Target, UPF0235 protein EYQ81_13020 from Alphaproteobacteria: MPTFQLPFTIRGDRVRVLVRVTPKASRIEVSGTELGADGRTYLKVRVTTASENGKANRAVIKLLAKLWGAEVTLISGATARLKALVISGDATSQLRHLQEWLKQHQTGAH

Starting binder, a 114-residue nanobody numbered sequentially along its chain: QVQLVESGGGLVQAEGSLRLSCLVSGDWSSAYFVGWYRQAPGKQREFVARITYDGRLIYADSVRGRFTISKDNSKKTLYLQMGSLQPEDTAVYYCRLLNDGSYWGQGTQVTVSS

Here is the predicted structure of the unmutated complex.
């Protein structure tokens, strides 16, 4: 059963991923999900880099591309802690992959 | 620097099988994934299958159950075993490696006749 509170949404031939980034954290990690004030769910991502000159953006993209084994690009929020990313390709197969990945990581958090 | 060379394409009858290979030279071990894409005439290039760095296999819905992706790390070679081929599988097939860069092969033609 899919949940409507996932940070993943199909947009055409791509999957949009919403993230909330915490820079200057003690470690690089994905730390779960959270409901934003806008009613949308965000994937919480911590990076050790500062947010200046796109360093946090590159760190987030690198982390998620590696974790998902996928091509990840930033589409909005370059200077904001709330960011939108996309994963290209077959949107249905990518969404299934991300949902399975998230279930494993949310389950691992408990 | 990474270079990829596909081989194994050709003409095959519907319901037939074909095995594609992709030899990778350069930095194989840094890949976030290695995978296959295809492009039919007049269409956009589409995802077929990939292997992530930690060994997960991801397939497009149109090929699940018919195609098998695999790799041989010692040979730096990626494979695509294609079974139950249909005319809709006719395309140029491209090998791809993604790390901090994005690298593509030249493509190999697969033609499935009815």
């Amino acid at each position: 059963m899919p949940t409507f509170q996932l940070p993943f949404t199909i947009r055409g031939d791509r999957v949009r991923v919403l993230v909330r980034v915490t820079p200057k954290a003690s470690r690089i990690e994905v730390s779960g999900t959270e409901l934003g004030a806008d009613g949308r769910t965000y994937l919480k991502v911590r990076v050790t880099t500062a947010s200046e000159n796109g360093k946090a953006n590159r760190a987030v993209i690198k982390l998620l591309a590696k974790l998902w084994g996928a091509e990840v690009t930033l589409i909005s929020g370059a200077t904001a802690r709330l960011k939108a990313l996309v994963i290209s390709g077959d949107a249905t197969s990518q969404l299934r992959h991300l949902q399975e990945w998230l279930k494993q990581h949310q389950t691992g958090a408990h | 620097q990474v270079q990829l060379v596909e081989s194994g394409g050709g003409l095959v009858q519907a319901e037939g099988s074909l095995r594609l290979s992709c030899l990778v030279s350069g930095d194989w071990s840094s890949a976030y994934f290695v995978g296959w894409y295809r492009q039919a005439p007049g269409k956009q290039r589409e995802f077929v299958a990939r292997i992530t760095y930690d060994g997960r296999l991801i397939y497009a819905d149109s090929v699940r159950g018919r195609f098998t992706i695999s790799k041989d790390n010692s040979k730096k070679t990626l494979y695509l075993q294609m079974g139950s081929l249909q005319p809709e599988d006719t395309a140029v097939y491209y090998c791809r490696l993604l790390n901090d860069g994005s690298y593509w092969g030249q493509g190999t033609q697969v033609t499935v006749s009815s």

The site comprised target helix residues Lys62 to Trp68, the adjoining Gly69–Glu71 loop, and a stretch from Ile87 through Asp90 into the helix bearing Ser93, Gln94 and His97. The starting binder met it with all three CDR loops and some framework residues. All structures and binding outcomes were computed, and none was measured. Each trial altered the parent sequence, meaning the best binder up to that point.

In trial 1, incorporating Ile58 to Val in CDR2 was predicted to reduce affinity sharply. Ile58 had packed against target His97, whereas the variant could not be placed reliably on the target. Valine is one carbon smaller, suggesting that this position needed reach.

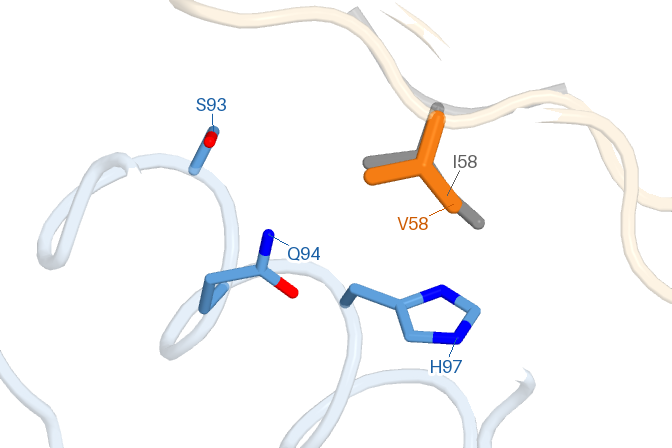
Ile58 to Val near target Ser93, Gln94 and His97, with the old side chain gray, the new one orange and target residues blue. Dashes in these pictures mark polar contacts in a single prediction; only those that persist from model to model count as bonds in the text.

In trial 2, Leu98 to Phe in CDR3 was a predicted improvement and entered the parent sequence. Both residues lay against target Glu71, so the contacts alone did not explain the gain. The flat ring may have covered the glutamate's nonpolar stem better.

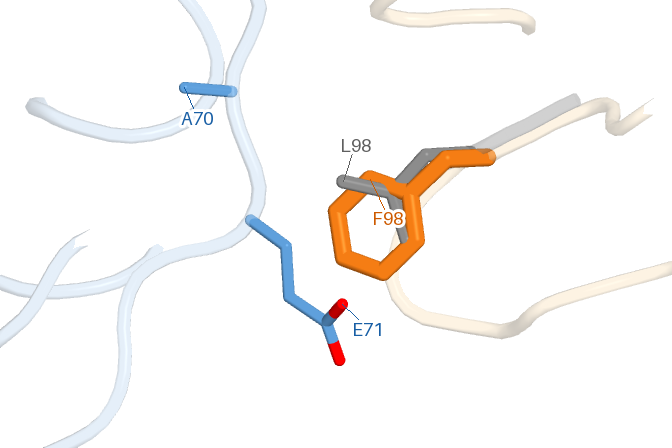
Leu98 to Phe beside target Ala70 and Glu71.

Trial 3 combined Arg50 to Asn and Thr52 to Gln in CDR2, and the binder was now expected to bind far less readily. Arg50 had hydrogen-bonded to the target's Gly69 backbone and Gln94 and rested on Ala70, while Thr52 lay against Gly69. No dependable pose emerged. Asparagine may have been too short, or glutamine too long.

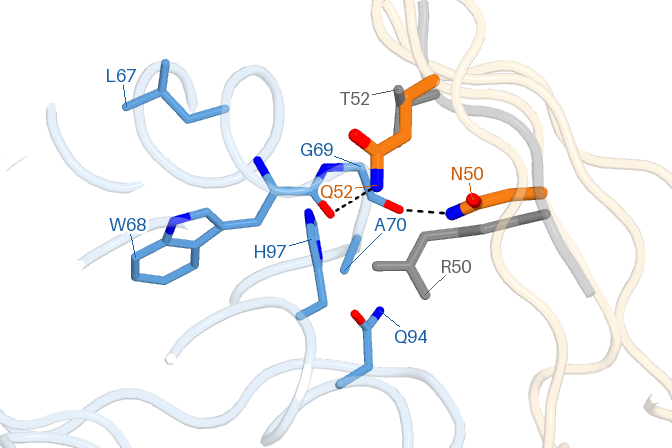
Arg50 to Asn and Thr52 to Gln near target Gly69, Ala70 and Gln94.

With Arg56 to Ala and Tyr59 to Trp, both in CDR2, the trial 4 binder was predicted to hold the target less firmly. Arg56 had packed on target Trp68 and His97 and hydrogen-bonded to His97 and the Leu67 backbone; alanine only grazed His97. Trp59 kept a backbone hydrogen bond to target Ser93, and binder Phe47 gained contact with target Asp90. Truncation at 56 was the likelier cause, though it was not tested alone.

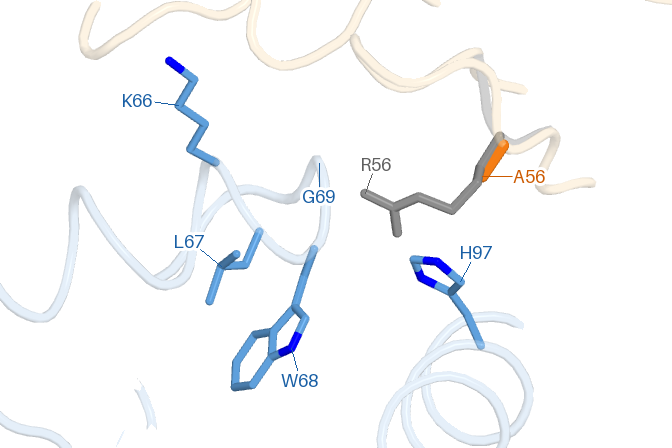
Arg56 to Ala near target Leu67, Trp68 and His97.

The trial 5 variant, with Phe33 to Ile in CDR1 and Tyr53 to Gly in CDR2, bound much less tightly than the parent sequence in the prediction. Phe33 had covered target Gly69 and Ala70, and Tyr53 had leaned on target Lys66. Without these rings the binder's placement was uncertain, and either loss could have been responsible.

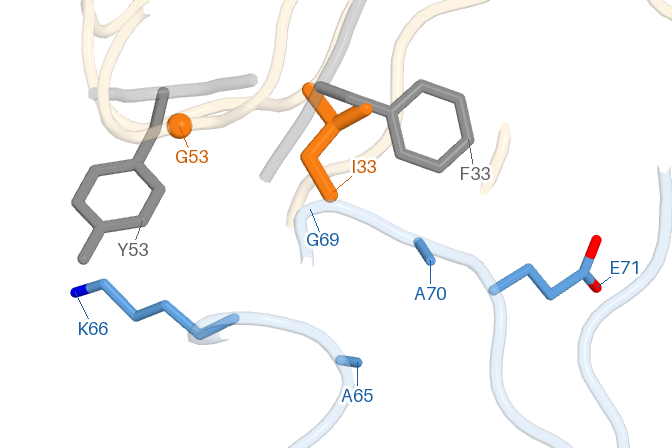
Phe33 to Ile and Tyr53 to Gly, overlaid on the earlier pose, near target Lys66, Gly69 and Ala70.

In trial 6, incorporating Tyr53 to Glu and Arg56 to Tyr greatly reduced predicted affinity, leaving no credible pose. Glutamate might have paired with target Lys66, but it lacked the ring that had packed there. Tyrosine, meanwhile, was a rigid substitute for the flexible arginine beside target Trp68 and His97.

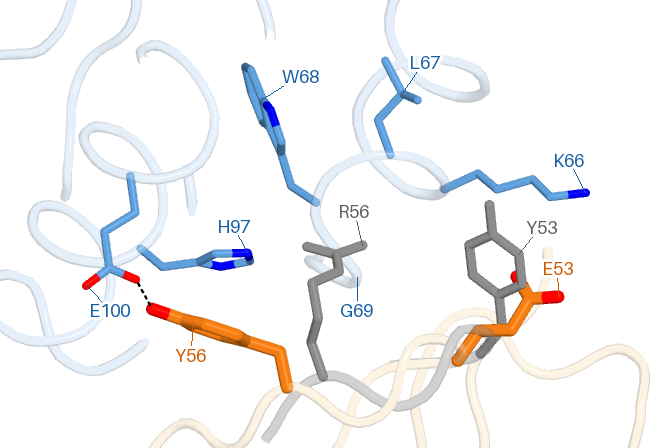
Tyr53 to Glu and Arg56 to Tyr near target Lys66, Trp68 and His97.

In trial 7, Ile58 to Phe with Arg96 to Lys in CDR3 was likely an improvement in modelled binding, and both were carried forward. Where isoleucine had touched only target His97, the ring also spread over Asp90, Ser93 and Gln94. Binder Lys96 preserved the salt bridge to target Glu71. Broader packing was a plausible explanation, although the changes were not separated.

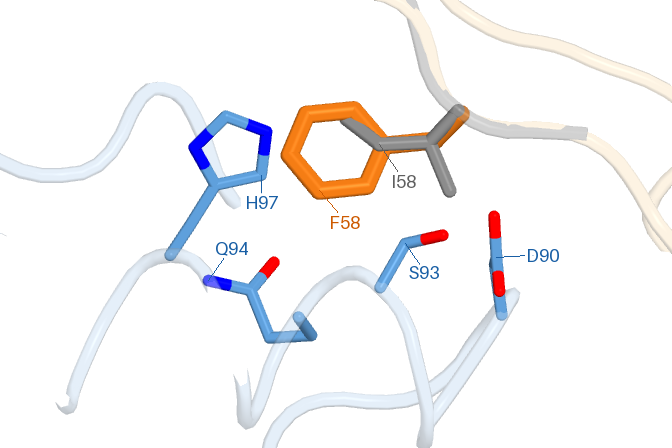
Ile58 to Phe, with the old binder overlaid on the new pose, near target Asp90, Ser93, Gln94 and His97.

Trial 8 introduced Tyr59 to Arg, and the binder was expected to bind about as before, so the parent sequence stood. Residue 59 now hydrogen-bonded to target Asp90 through its backbone, which either side chain allowed. Elsewhere, binder Asp100 gained packing on target Lys62, while binder Phe58 lost contact with target His97.

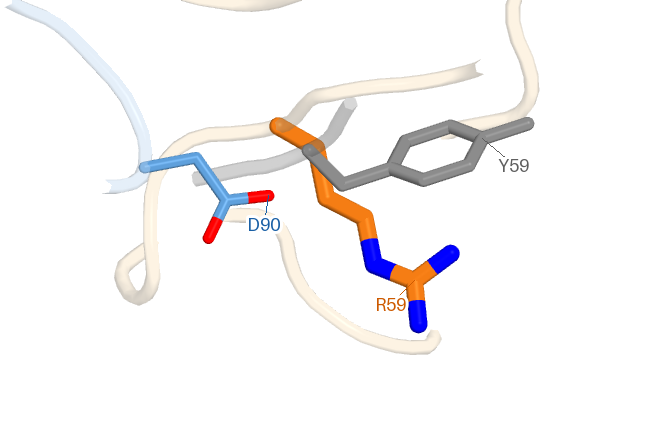
Tyr59 to Arg beside target Asp90.

With Tyr59 to Pro and Ser102 to Ala in CDR3, the trial 9 binder held the target far less firmly in the model. The backbone hydrogen bond to target Asp90 disappeared, and Pro59 merely brushed target Ser93. Residue 102 lost only a marginal contact with target Glu71. Proline, which lacks an amide hydrogen and constrains the backbone, was the more probable cause.

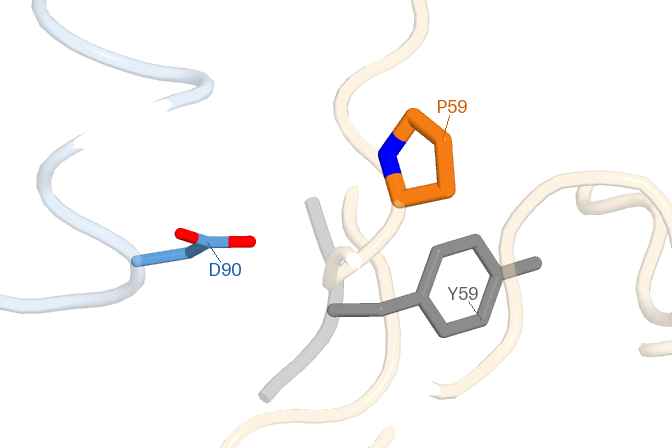
Tyr59 to Pro beside target Asp90.

The Arg56 to Ile variant of trial 10 was predicted to bind about as tightly as the parent sequence and was not retained. Isoleucine gave up hydrogen bonds to the backbone of target Leu67 and Trp68 but still packed on His97. Together with the earlier alanine variant, this suggested that covering His97 mattered more than those bonds.

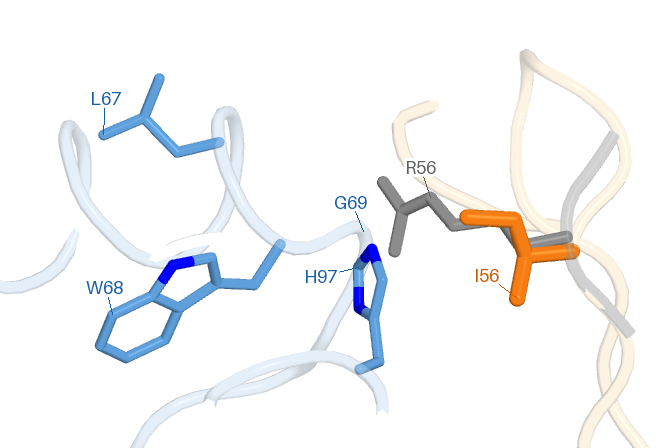
Arg56 to Ile near target Leu67, Trp68 and His97.

In trial 11, incorporating Thr52 to Asn and Tyr59 to Asn lowered predicted affinity severely, and the complex could not be modelled with confidence. Asparagine could in principle have kept the backbone bond from 59 to target Asp90. Suspicion therefore fell on position 52, where a polar amide replaced the compact threonine against target Gly69.

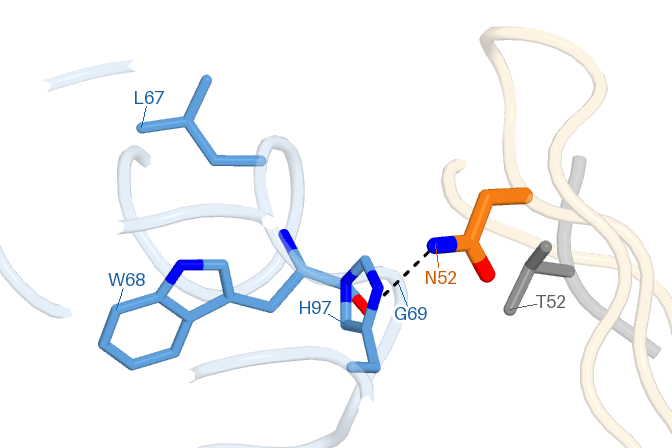
Thr52 to Asn near target Trp68 and Gly69.

In trial 12, Arg50 to Tyr was a large predicted setback. Tyrosine still hydrogen-bonded to the backbone of target Gly69, but lost the packing on Ala70 and the bond to Gln94. Arginine's long, multi-donor side chain apparently bridged loop and helix in a way that one hydroxyl could not.

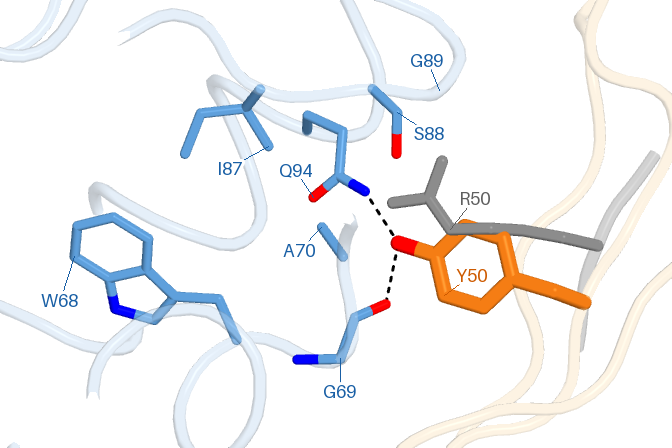
Arg50 to Tyr among target Gly69, Ala70 and Gln94.

Trial 13 introduced Thr52 to Trp, and the binder was expected to bind much less readily, with no trustworthy pose. Because glycine has no side chain, threonine had sat directly against the target backbone at Gly69. An indole probably found no room there, consistent with the glutamine and asparagine variants.

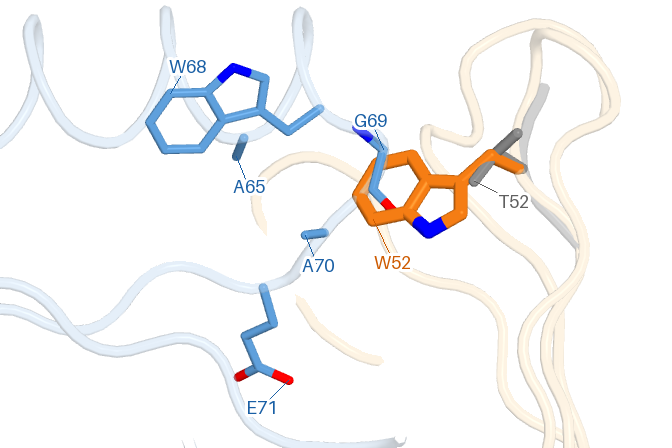
Thr52 to Trp, overlaid on the earlier pose, near target Trp68, Gly69 and Ala70.

With Asp54 to Gly in CDR2 and Lys96 to Arg, the trial 14 binder was predicted to hold the target more firmly and became the parent sequence. Neither residue at 54 made lasting target contact, the restored Arg96 kept the salt bridge to target Glu71, and binder Asp100 gained packing on target Lys62. Glycine may have eased the CDR2 turn, but the contacts did not show which change helped.

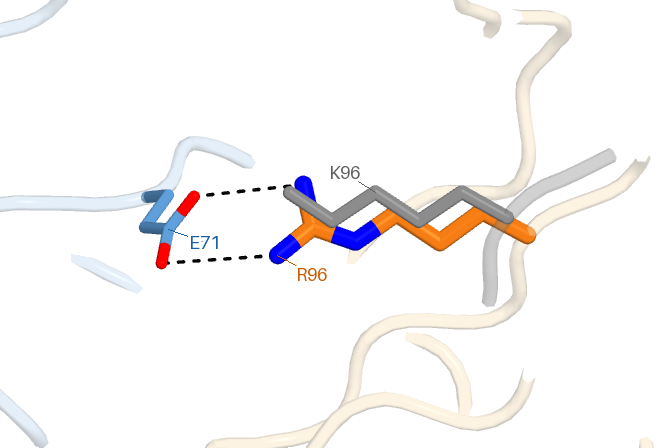
Lys96 to Arg beside target Glu71.

The trial 15 variant, with Phe33 to Gln and Asp100 to Glu in CDR3, was computed to bind far less tightly than the parent sequence, and its pose was unresolved. Phe33 had packed on target Ala70 and Glu71, and Asp100 on target Lys62. Exchanging a ring for a polar chain was the more drastic change, though the longer acid may also have contributed.

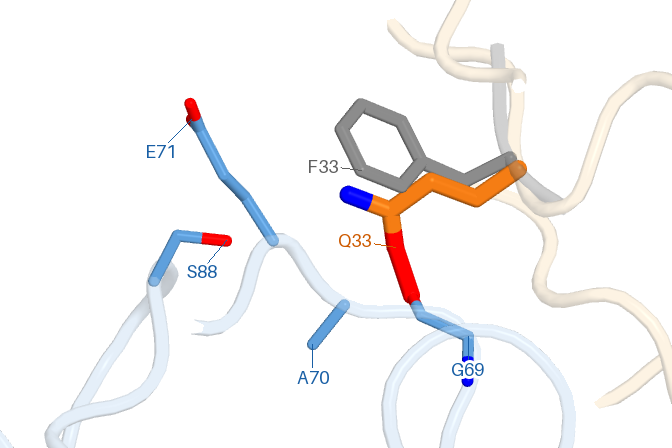
Phe33 to Gln near target Ala70 and Glu71.

In trial 16, incorporating Phe58 to Ile and Phe98 to Leu reduced predicted affinity substantially. Leu98 still touched target Glu71, but Ile58 met only His97 instead of Asp90, Ser93 and Gln94. Binder Arg50 lost a hydrogen bond to the target Ser88 backbone, binder Arg64 lost its salt bridge to target Asp90, and the backbone bond of binder Tyr59 moved from Asp90 to Ser93. New hydrogen bonds from binder Asp61 to target Asp90 and Ser93 evidently did not compensate.

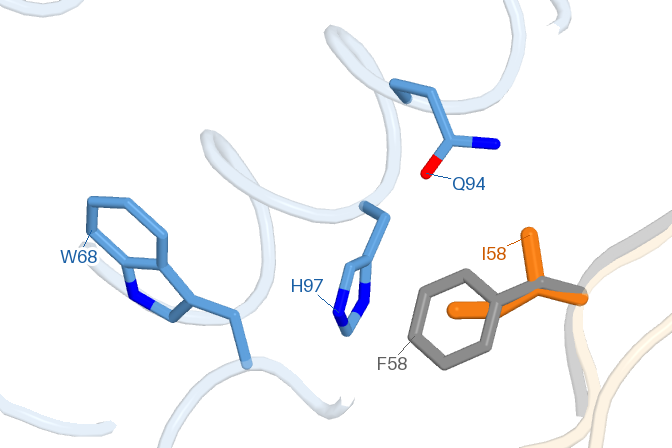
Phe58 to Ile, with the old binder overlaid on the new pose, near target Trp68, Gln94 and His97.

The best design came from trial 14 and differed from the start by Asp54 to Gly, Ile58 to Phe and Leu98 to Phe. Its predicted binding was far better, and its interface was modelled with confidence.

Final sequence: QVQLVESGGGLVQAEGSLRLSCLVSGDWSSAYFVGWYRQAPGKQREFVARITYGGRLFYADSVRGRFTISKDNSKKTLYLQMGSLQPEDTAVYYCRLFNDGSYWGQGTQVTVSS

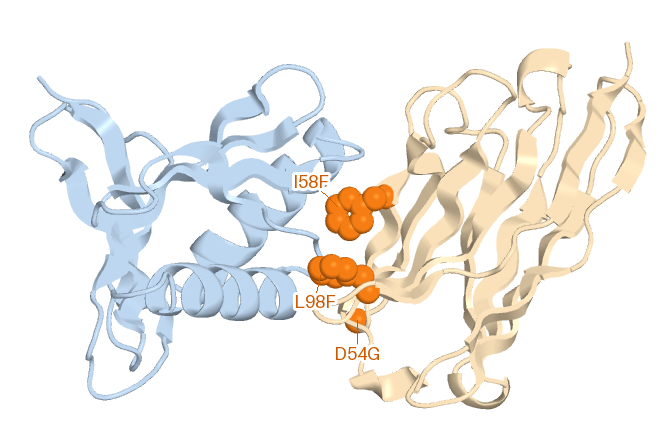
The final complex, with the target pale blue, the binder pale orange and side chains differing from the start as orange spheres.

Overall, the predictions favored a binder that gripped the target's Gly69–Glu71 loop with Arg50 bonded to its backbone, a compact Thr52 against Gly69, rings at 33 and 98, and a positive charge at 96 facing Glu71. Around target Asp90 to His97, they favored an aromatic residue at 58, a backbone at 59 free to hydrogen-bond, and enough side chain at 56 to cover His97. Binder Tyr32, Phe47, Arg64 and Asp100 completed the interface at target Ala65 and Lys66, Gly89, Asp90 and Lys62, respectively. The predictions disfavored replacing Arg50, enlarging Thr52 or shrinking residue 58 and, on the weaker evidence of paired changes, proline at 59, alanine at 56 and loss of the rings at 33 and 53.